# Fitting a helical minibinder to a terminase surface

This site on the terminase poses a problem of mixed chemistry. Its helices expose leucine, isoleucine, methionine and phenylalanine side chains, with asparagine and charged residues close beside them. A partner has to cover the greasy surface without stranding polar groups away from water. The binder here has 77 residues and meets the target with two helices.

Target sequence: MTDKLTQRQEKFVQGLVAGLSQRKAYKEAYNAQKMADSTIDSRASKLLKEYKVNTRYRELLKEFSNRALWSREQAFNEYEWLKNKAKSEIIESGLRSSNFNAFLSALHGMNNSAFRDLELLDEKLRAEISVIKSNIHQETPVKDDKFIEAMSAMVESVWEDEIQKEKP

Starting binder sequence: MLKNLTKEQYAYLWDVSVELRDAAIDVLKIVEKQYRETSDKKDRKEQKSLIKQLKAAIAFFANFIKRVERAYDKQYN

Here is the predicted structure of the unmutated complex.
């Protein structure tokens, strides 16, 4: 019965699952307003490594991931809506960076939603843990930039012949 | 890694990848026509850069479709 987490430990873990950084989650759970940031980071890291805390965190991630299955379908559909809207704006207003970026981001969002569903058989938890570890350092969708970079590199290797062929 | 998926999972990946490729191709046709009708030098330069990125996206999805097909064939044929 009392081998569960303390209220503060549970609040810390719930904060992490909700997307707070380790520092923010620890500050809120332990009311550590006066503690130095480096001390907070050290204590939060040690806290997350404790067996009971880590086990609870992984259980919540799994439960969140199961509920997020519905969320991924909704995300795919929302990106598809954005794709169609951006296409309509390109048709009506002409191609501009704003409507192009919306269109490309929508394609990436649809792709990412689909791949997470299918490629996560064995690596689902590892990828989710890796993403959570990187949340401290990244607030913007860096994956969008990497997707665009991979596409650009592929174009330079594949489309150069096509570009030369198209010139009259 | 594309392996050890069910037939339904491979079909899903294939369908999504084809949808994304075709959506990009549809927009490419539209914007290439717009580009030919645009006379402003700065606008044409920007549009050409965006069209290059769109062609990159098409190539990415076309390559991925082939990878899905190969993985399916290797596993089930």
């Amino acid at each position: 019965m009392t081998d569960k987490l303390t209220q503060r430990q549970e609040k810390f873990v719930q904060g992490l699952v909700a997307g707070l950084s380790q520092r923010k989650a620890y500050k809120e759970a332990y009311n550590a307003q006066k503690m130095a940031d480096s001390t907070i980071d050290s204590r939060a890291s040690k806290l997350l490594k404790e067996y009971k805390v880590n086990t609870r965190y992984r259980e919540l991630l799994k439960e969140f991931s199961n509920r997020a299955l519905w969320s991924r379908e909704q995300a795919f559909n929302e990106y598809e809506w954005l794709k169609n809207k951006a296409k309509s704006e390109i048709i009506e207003s002409g191609l501009r960076s704003s409507n192009f970026n919306a269109f490309l981001s929508a394609l990436h969002g649809m792709n990412n939603s689909a791949f997470r569903d299918l490629e996560l058989l064995d690596e689902k938890l590892r990828a989710e843990i890796s993403v959570i570890k990187s949340n401290i350092h990244q607030e913007t969708p860096v994956k969008d930039d990497k997707f665009i970079e991979a596409m650009s590199a592929m174009v330079e290797s594949v489309w150069e012949d096509e570009i030369q062929k198209e010139k009259p | 890694m594309l392996k050890n998926l069910t037939k339904e999972q491979y079909a899903y990946l294939w369908d999504v990848s084809v949808e994304l490729r075709d959506a990009a191709i549809d927009v490419l046709k539209i914007v290439e026509k717009q580009y030919r009708e645009t006379s402003d030098k700065k606008d044409r330069k920007e549009q050409k850069s965006l069209i290059k990125q769109l062609k990159a996206a098409i190539a990415f999805f076309a390559n991925f479709i082939k990878r899905v097909e190969r993985a399916y064939d290797k596993q089930y044929n």

All structures and binding effects here are computed, not measured. Each trial mutates the working design, meaning the best binder so far.

## Trial 1

With tyrosine in place of Gln34 and glutamate in place of Lys55, predicted binding is down. Gln34 hydrogen-bonds to the backbone of target Ile90 and Leu95, whereas the tyrosine only rests against target Gly94 and Leu95. Glu55 gives up the lysine's contact with target Trp159, and the binder shifts. Either mutation could be responsible, and the start remains the working design.

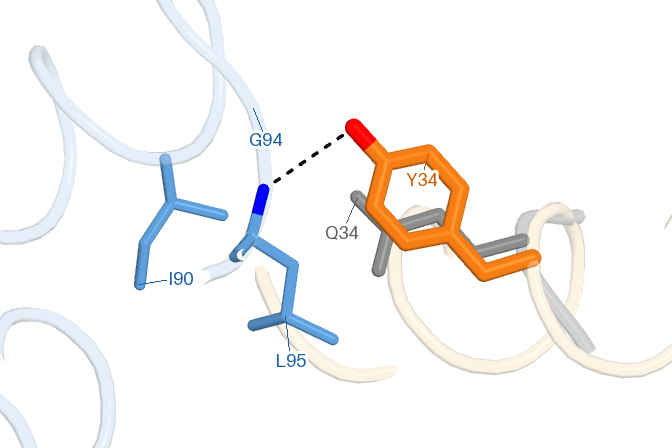
Tyrosine (orange) in place of Gln34 (gray), with target Ile90, Gly94 and Leu95 in blue and the old binder laid onto the new pose. In every panel, a dashed line is a polar contact in that particular model; the text goes by what most predictions agree on, which may be fewer bonds.

## Trial 2

Phenylalanine in place of both Ala24 and Gln34, tyrosine in place of Glu46 and isoleucine in place of Ala56 give far weaker predicted binding than the working design. The variant cannot be placed reliably, so its contacts are unknown. Ala24 just grazes target Phe103 and Leu107, and a ring there may not fit. The side chains that hydrogen-bond from positions 34 and 46 are also replaced. Nothing is kept.

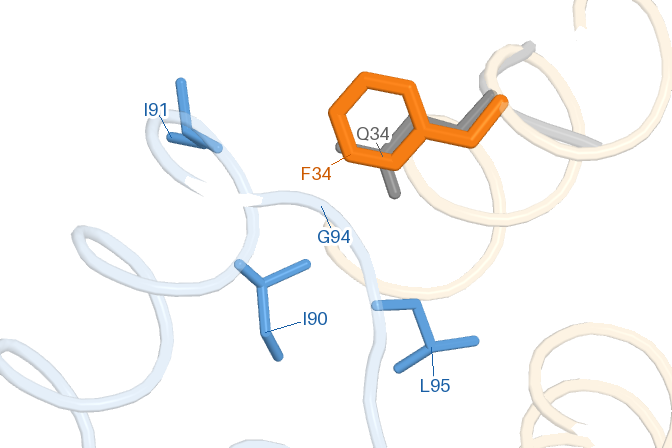
Phenylalanine in place of Gln34, laid onto the earlier pose beside target Ile90, Ile91, Gly94 and Leu95.

## Trial 3

With histidine in place of Tyr12 and asparagine in place of Phe64, the target is expected to be bound far better. Asn64 keeps the phenylalanine's contact with target Phe115 and adds a hydrogen bond to target Asn111. His12 lets go of target Ala114, which binder Leu13 picks up as the pose shifts. Giving the target's amide a polar partner plausibly helps, though neither mutation is tested alone. Both are carried forward.

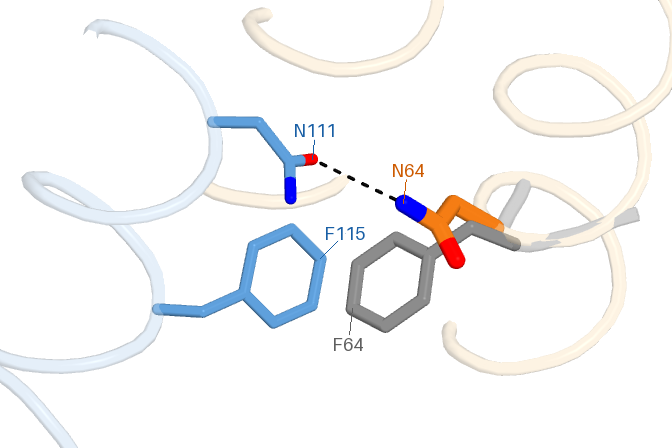
Asparagine in place of Phe64 beside target Asn111 and Phe115, with the old binder laid onto the new pose.

## Trial 4

Incorporating alanine in place of both Ile30 and Leu50, leucine in place of Gln47 and serine in place of Asn63 boosts predicted affinity. Leu47 offers target Leu95 a greasier neighbour. Ala30 still reaches target Ile91, Ala50 keeps target Phe100 but leaves Leu95, and position 63 stays unengaged. The binder resettles, losing hydrogen bonds to target Ile90 and Ser97 while its Asp26 gains a salt bridge to target Lys87. Smaller side chains may let the helices seat better. All four mutations join the working design.

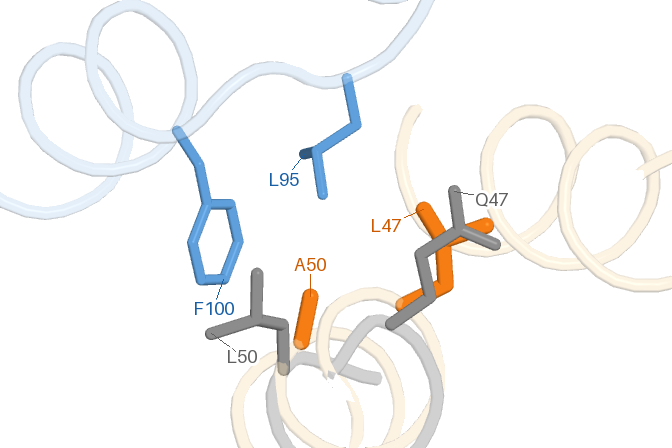
Alanine in place of Leu50 and leucine in place of Gln47 near target Leu95 and Phe100, with the old binder laid onto the new pose.

## Trial 5

For lysine in place of Glu19 and tyrosine in place of Leu20, the prediction is that binding falls steeply. The contacts look attractive: Lys19 trades a salt bridge with target Lys83 for one with target Glu80, to which Tyr20 also hydrogen-bonds. They do not explain the drop, although tyrosine may be too bulky or polar for the leucine's seat among target Leu107, Met110 and Asn111. Both are dropped.

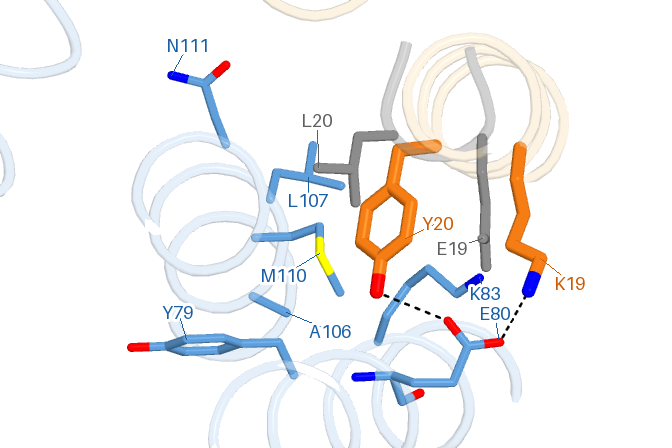
Tyrosine in place of Leu20 and lysine in place of Glu19, with target Glu80, Lys83, Leu107 and Met110.

## Trial 6

Serine in place of both Met1 and Thr38, glutamine in place of Leu47 and lysine in place of Ala59 give modelled binding equivalent to the working design, which stays. Positions 1, 38 and 59 have little contact before or after. Gln47 lies against target Leu95 as the leucine does, suggesting that Leu47 is not essential to the gain in trial 4.

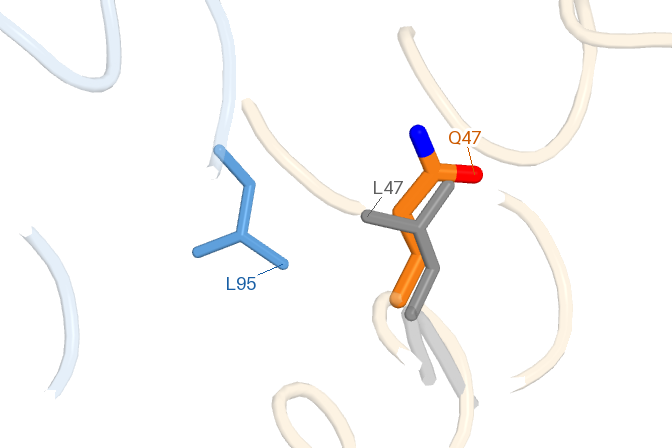
Glutamine in place of Leu47 beside target Leu95, with the old binder laid onto the new pose.

## Trial 7

With tyrosine in place of Gln34 and glutamate in place of Ala56, the target is predicted to be bound about as well as before. Tyr34 exchanges the glutamine's hydrogen bond to the backbone of target Leu95 for bonds to that of Ile90 and Ile91. Glu56 loses the alanine's contact with target Met154. Tyrosine can thus be accommodated at 34, perhaps because here, unlike in trial 1, it finds polar partners. Neither mutation is kept.

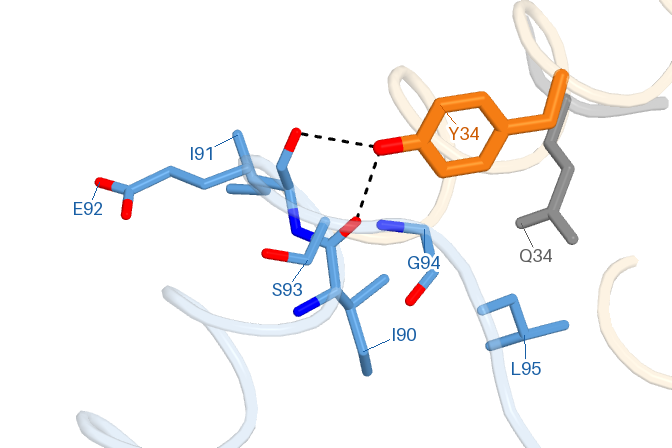
Tyrosine in place of Gln34, alongside the target stretch from Ile90 to Leu95.

## Trial 8

Putting serine in place of Met1, Thr38 and Asp40, and tyrosine in place of Leu47, leaves computed affinity essentially unaltered. The serines sit in binder loops with no lasting hold on the target, and Tyr47 takes over the contact with target Leu95. The working design stands.

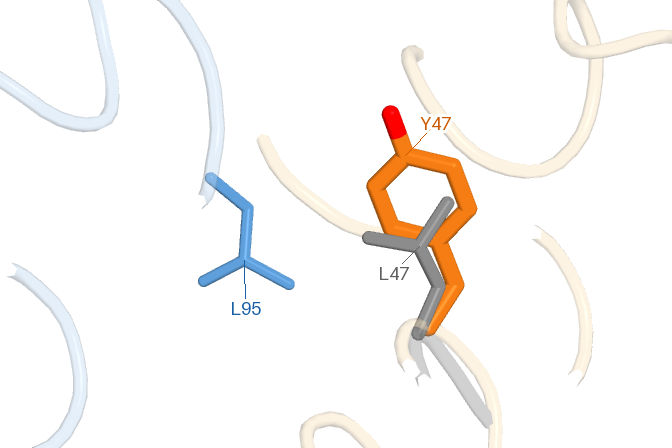
Tyrosine in place of Leu47 beside target Leu95, with the old binder laid onto the new pose.

## Trial 9

For tyrosine in place of both Val16 and Phe60, the computed call is that binding goes down. Val16 touches target Phe76 and Ala114, but the larger ring keeps only Phe76. Tyr60 hydrogen-bonds to target Asn111 and retains target Phe147 while leaving Lys146 and Ala150. Lost nonpolar fit may outweigh the new bond, and the pair is set aside.

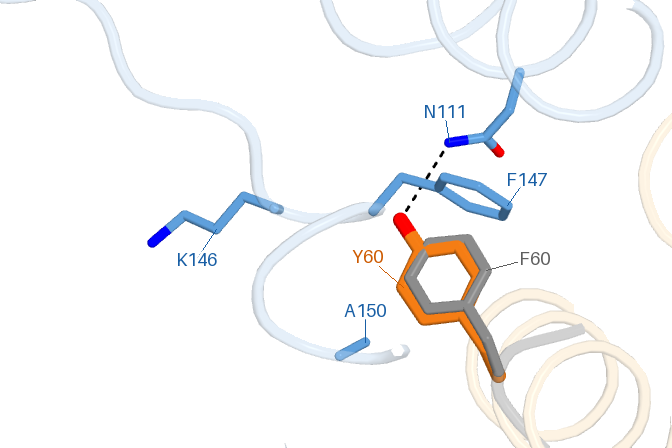
Tyrosine in place of Phe60, with target Asn111, Lys146, Phe147 and Ala150.

## Trial 10

Serine in place of Met1 with tyrosine in place of Leu47, set against the working design, is equivalent in predicted binding. Residue 1 remains free of the target, and Tyr47 again meets target Leu95 as the leucine does. This agrees with trial 8, and neither mutation is adopted.

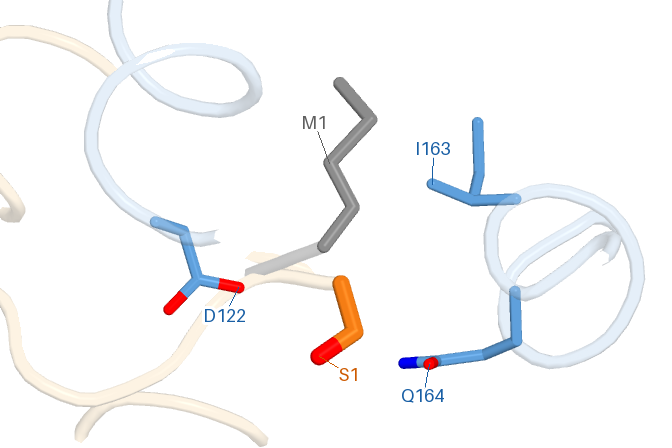
Serine in place of Met1, with target Asp122, Ile163 and Gln164 and the old binder laid onto the new pose.

## Trial 11

With lysine in place of Ala23 and tryptophan in place of Lys55, the target is expected to be bound less well. Ala23 sits against target Phe103, whereas Lys23 runs alongside target Lys83 and Lys87, close to the latter's positive charge, and the pose shifts. Position 55 makes no stable contact either way, so repulsion at 23 is the likelier cause. Both are discarded.

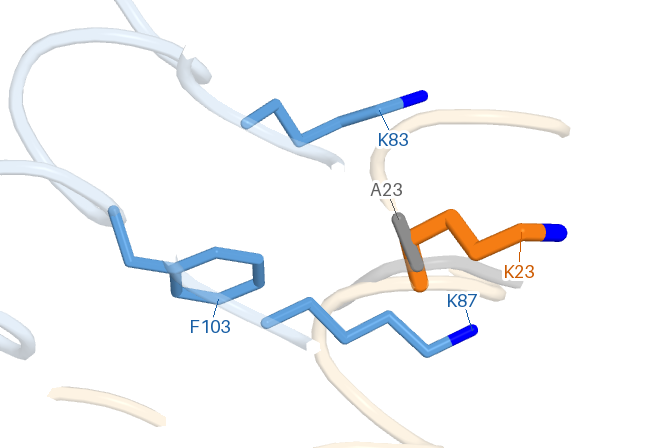
Lysine in place of Ala23, with target Lys83, Lys87 and Phe103.

## Trial 12

Incorporating histidine in place of Lys52 and tryptophan in place of Ala59 does not appreciably alter predicted affinity. Lys52 only brushes target Val155, while His52 rests on target Val158, and Trp59 newly reaches target Met154. Extra contact on this flank seems to buy little, and the working design is unchanged.

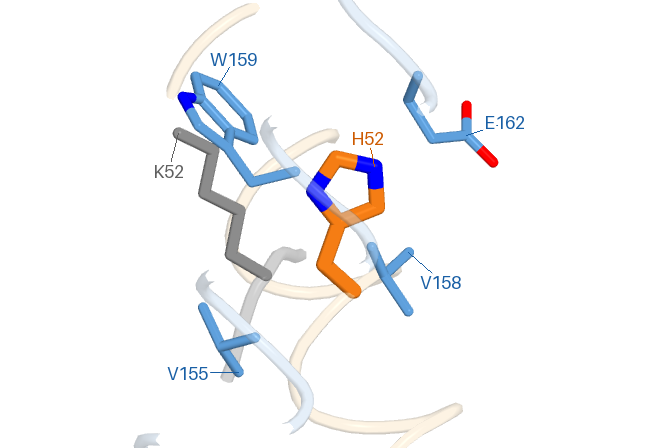
Histidine in place of Lys52, with target Val155, Val158, Trp159 and Glu162.

## Trial 13

With serine in place of Met1 and glutamate in place of Ala24, predicted binding is sharply down. Ser1 stays off the target and has appeared in several neutral variants, which points to Glu24. Where alanine skims target Phe103 and Leu107, glutamate presses against them and the binder moves. The likely cost is taking a carboxylate out of water with no countercharge. The variant is dropped.

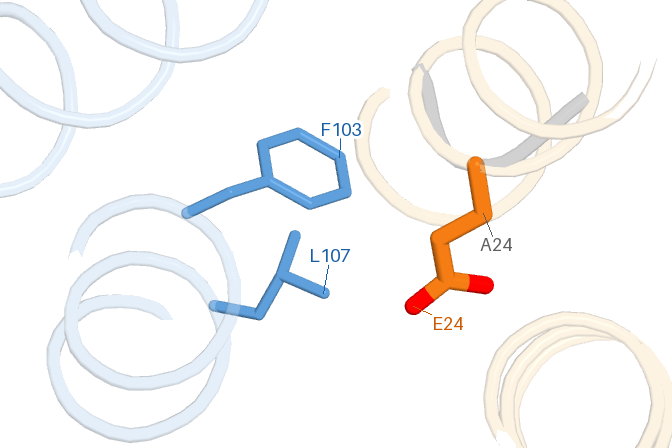
Glutamate in place of Ala24 beside target Phe103 and Leu107, with the old binder laid onto the new pose.

## Trial 14

Valine in place of Leu13, aspartate in place of Val27 and tryptophan in place of both Phe61 and Val68 make modelled binding far weaker than the working design's. No trustworthy pose emerges, leaving only the old contacts as clues. Val27 nestles among target Lys87, Ile90 and Phe103, a largely greasy spot that may resist aspartate. Phe61 meets target Leu107, Asn111 and Phe147, while binder Leu13 and Val68 touch target Phe115. The blame cannot be divided, and none is retained.

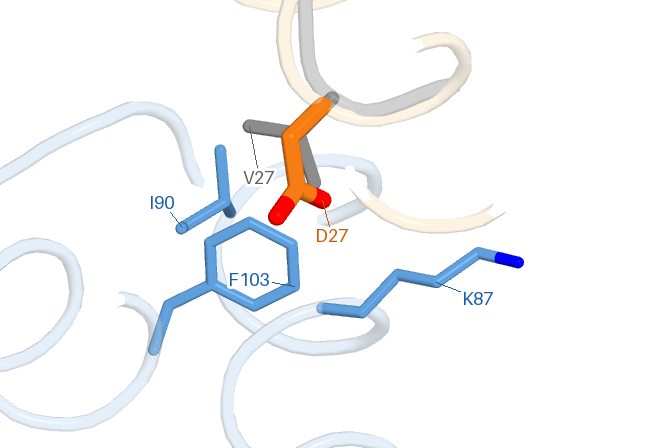
Aspartate in place of Val27, laid onto the earlier pose among target Lys87, Ile90 and Phe103.

## Trial 15

With alanine in place of Leu54 and lysine in place of Arg67, the target is predicted to be bound about equally well. Ala54 surrenders most of the leucine's contact with target Phe100 and Phe103, while Lys67 avoids the arginine's close approach to target Lys146. The pose shifts, bringing binder Val27 onto target Phe100. Gains and losses may cancel, and the working design stays.

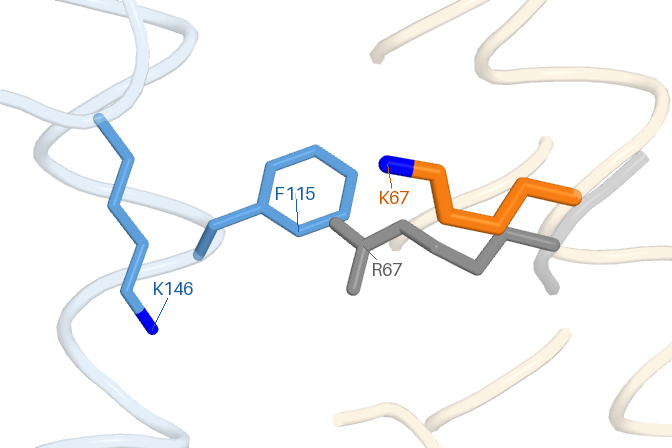
Lysine in place of Arg67, with target Phe115 and Lys146.

## Trial 16

Introducing lysine in place of both Leu2 and Val68, phenylalanine in place of Val27 and threonine in place of Ala56 greatly reduces predicted affinity. The resulting complex is too uncertain to interpret. In the working design, Leu2 and Val68 cover target Phe115, a job that probably suits lysine poorly, and a ring at 27 could crowd target Ile90 and Phe103. None goes forward.

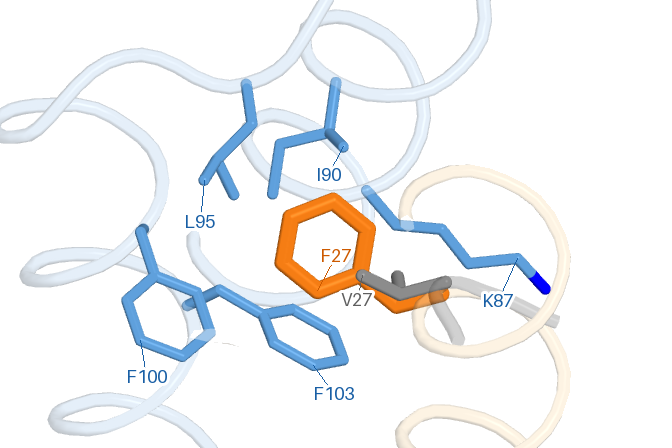
Phenylalanine in place of Val27, laid onto the earlier pose with target Lys87, Ile90, Leu95, Phe100 and Phe103.

## Trial 17

For tryptophan in place of Glu19, valine in place of Ala24, isoleucine in place of Ala56 and tyrosine in place of Ala59, computed binding is down. Trp19 forfeits the salt bridge to target Lys83 and scarcely reaches target Phe76. Val24 leans more fully on target Phe103 and Leu107, Ile56 moves from target Met154 to Met151, and Tyr59 picks up target Met154. The lost charge pair or crowding at 24 may outweigh this added packing, and the mutations are left behind.

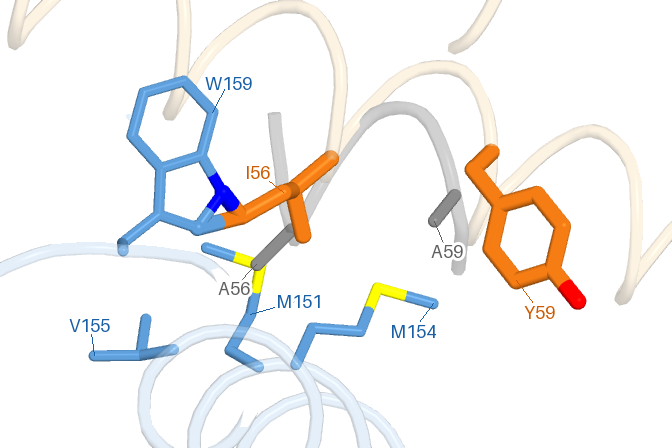
Isoleucine in place of Ala56 and tyrosine in place of Ala59, with target Met151, Met154, Val155 and Trp159.

## The final design

The best design overall comes from trial 4 and carries His12, Ala30, Leu47, Ala50, Ser63 and Asn64. It is predicted to bind far better than the start, with a confidently modelled interface.

Final binder sequence: MLKNLTKEQYAHLWDVSVELRDAAIDVLKAVEKQYRETSDKKDRKELKSAIKQLKAAIAFFASNIKRVERAYDKQYN

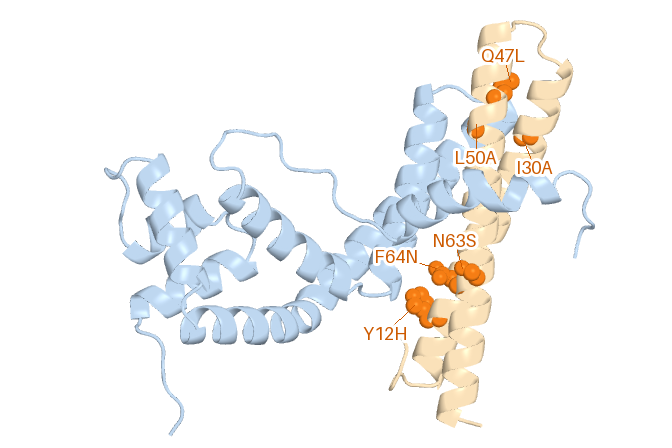
The whole final complex, with the target pale blue, the binder pale orange and side chains that differ from the start as orange spheres.

## What this target wants from a binder

The predictions favor a closely fitted nonpolar core, though most positions are judged from grouped mutations. On the binder's first helix, Val16, Leu20 and Val27 supply modest aliphatic side chains to target Phe76, Leu107, Met110, Ile90 and Phe103, with alanine preferred at 23 and 24. On the second, Phe60 and Phe61 meet target Phe147. Binder Leu2, Leu13 and Val68 gather around target Phe115.

The favored polar groups have partners: binder Asn64 with target Asn111, binder Glu19 and Asp26 with target Lys83 and Lys87, and a hydrogen-bonding residue at 34 with the target's backbone. Alanine suffices at binder positions 30 and 50, position 47 accepts leucine, glutamine or tyrosine, and loop positions 1, 38 and 40 tolerate serine.

The predictions argue against positive charge at binder position 23, carboxylates at 24 or 27, and larger rings at 16, 20, 24 or 27. They favor side chains that match the space and polarity already there, and added bulk or a new hydrogen bond is no guarantee of a gain.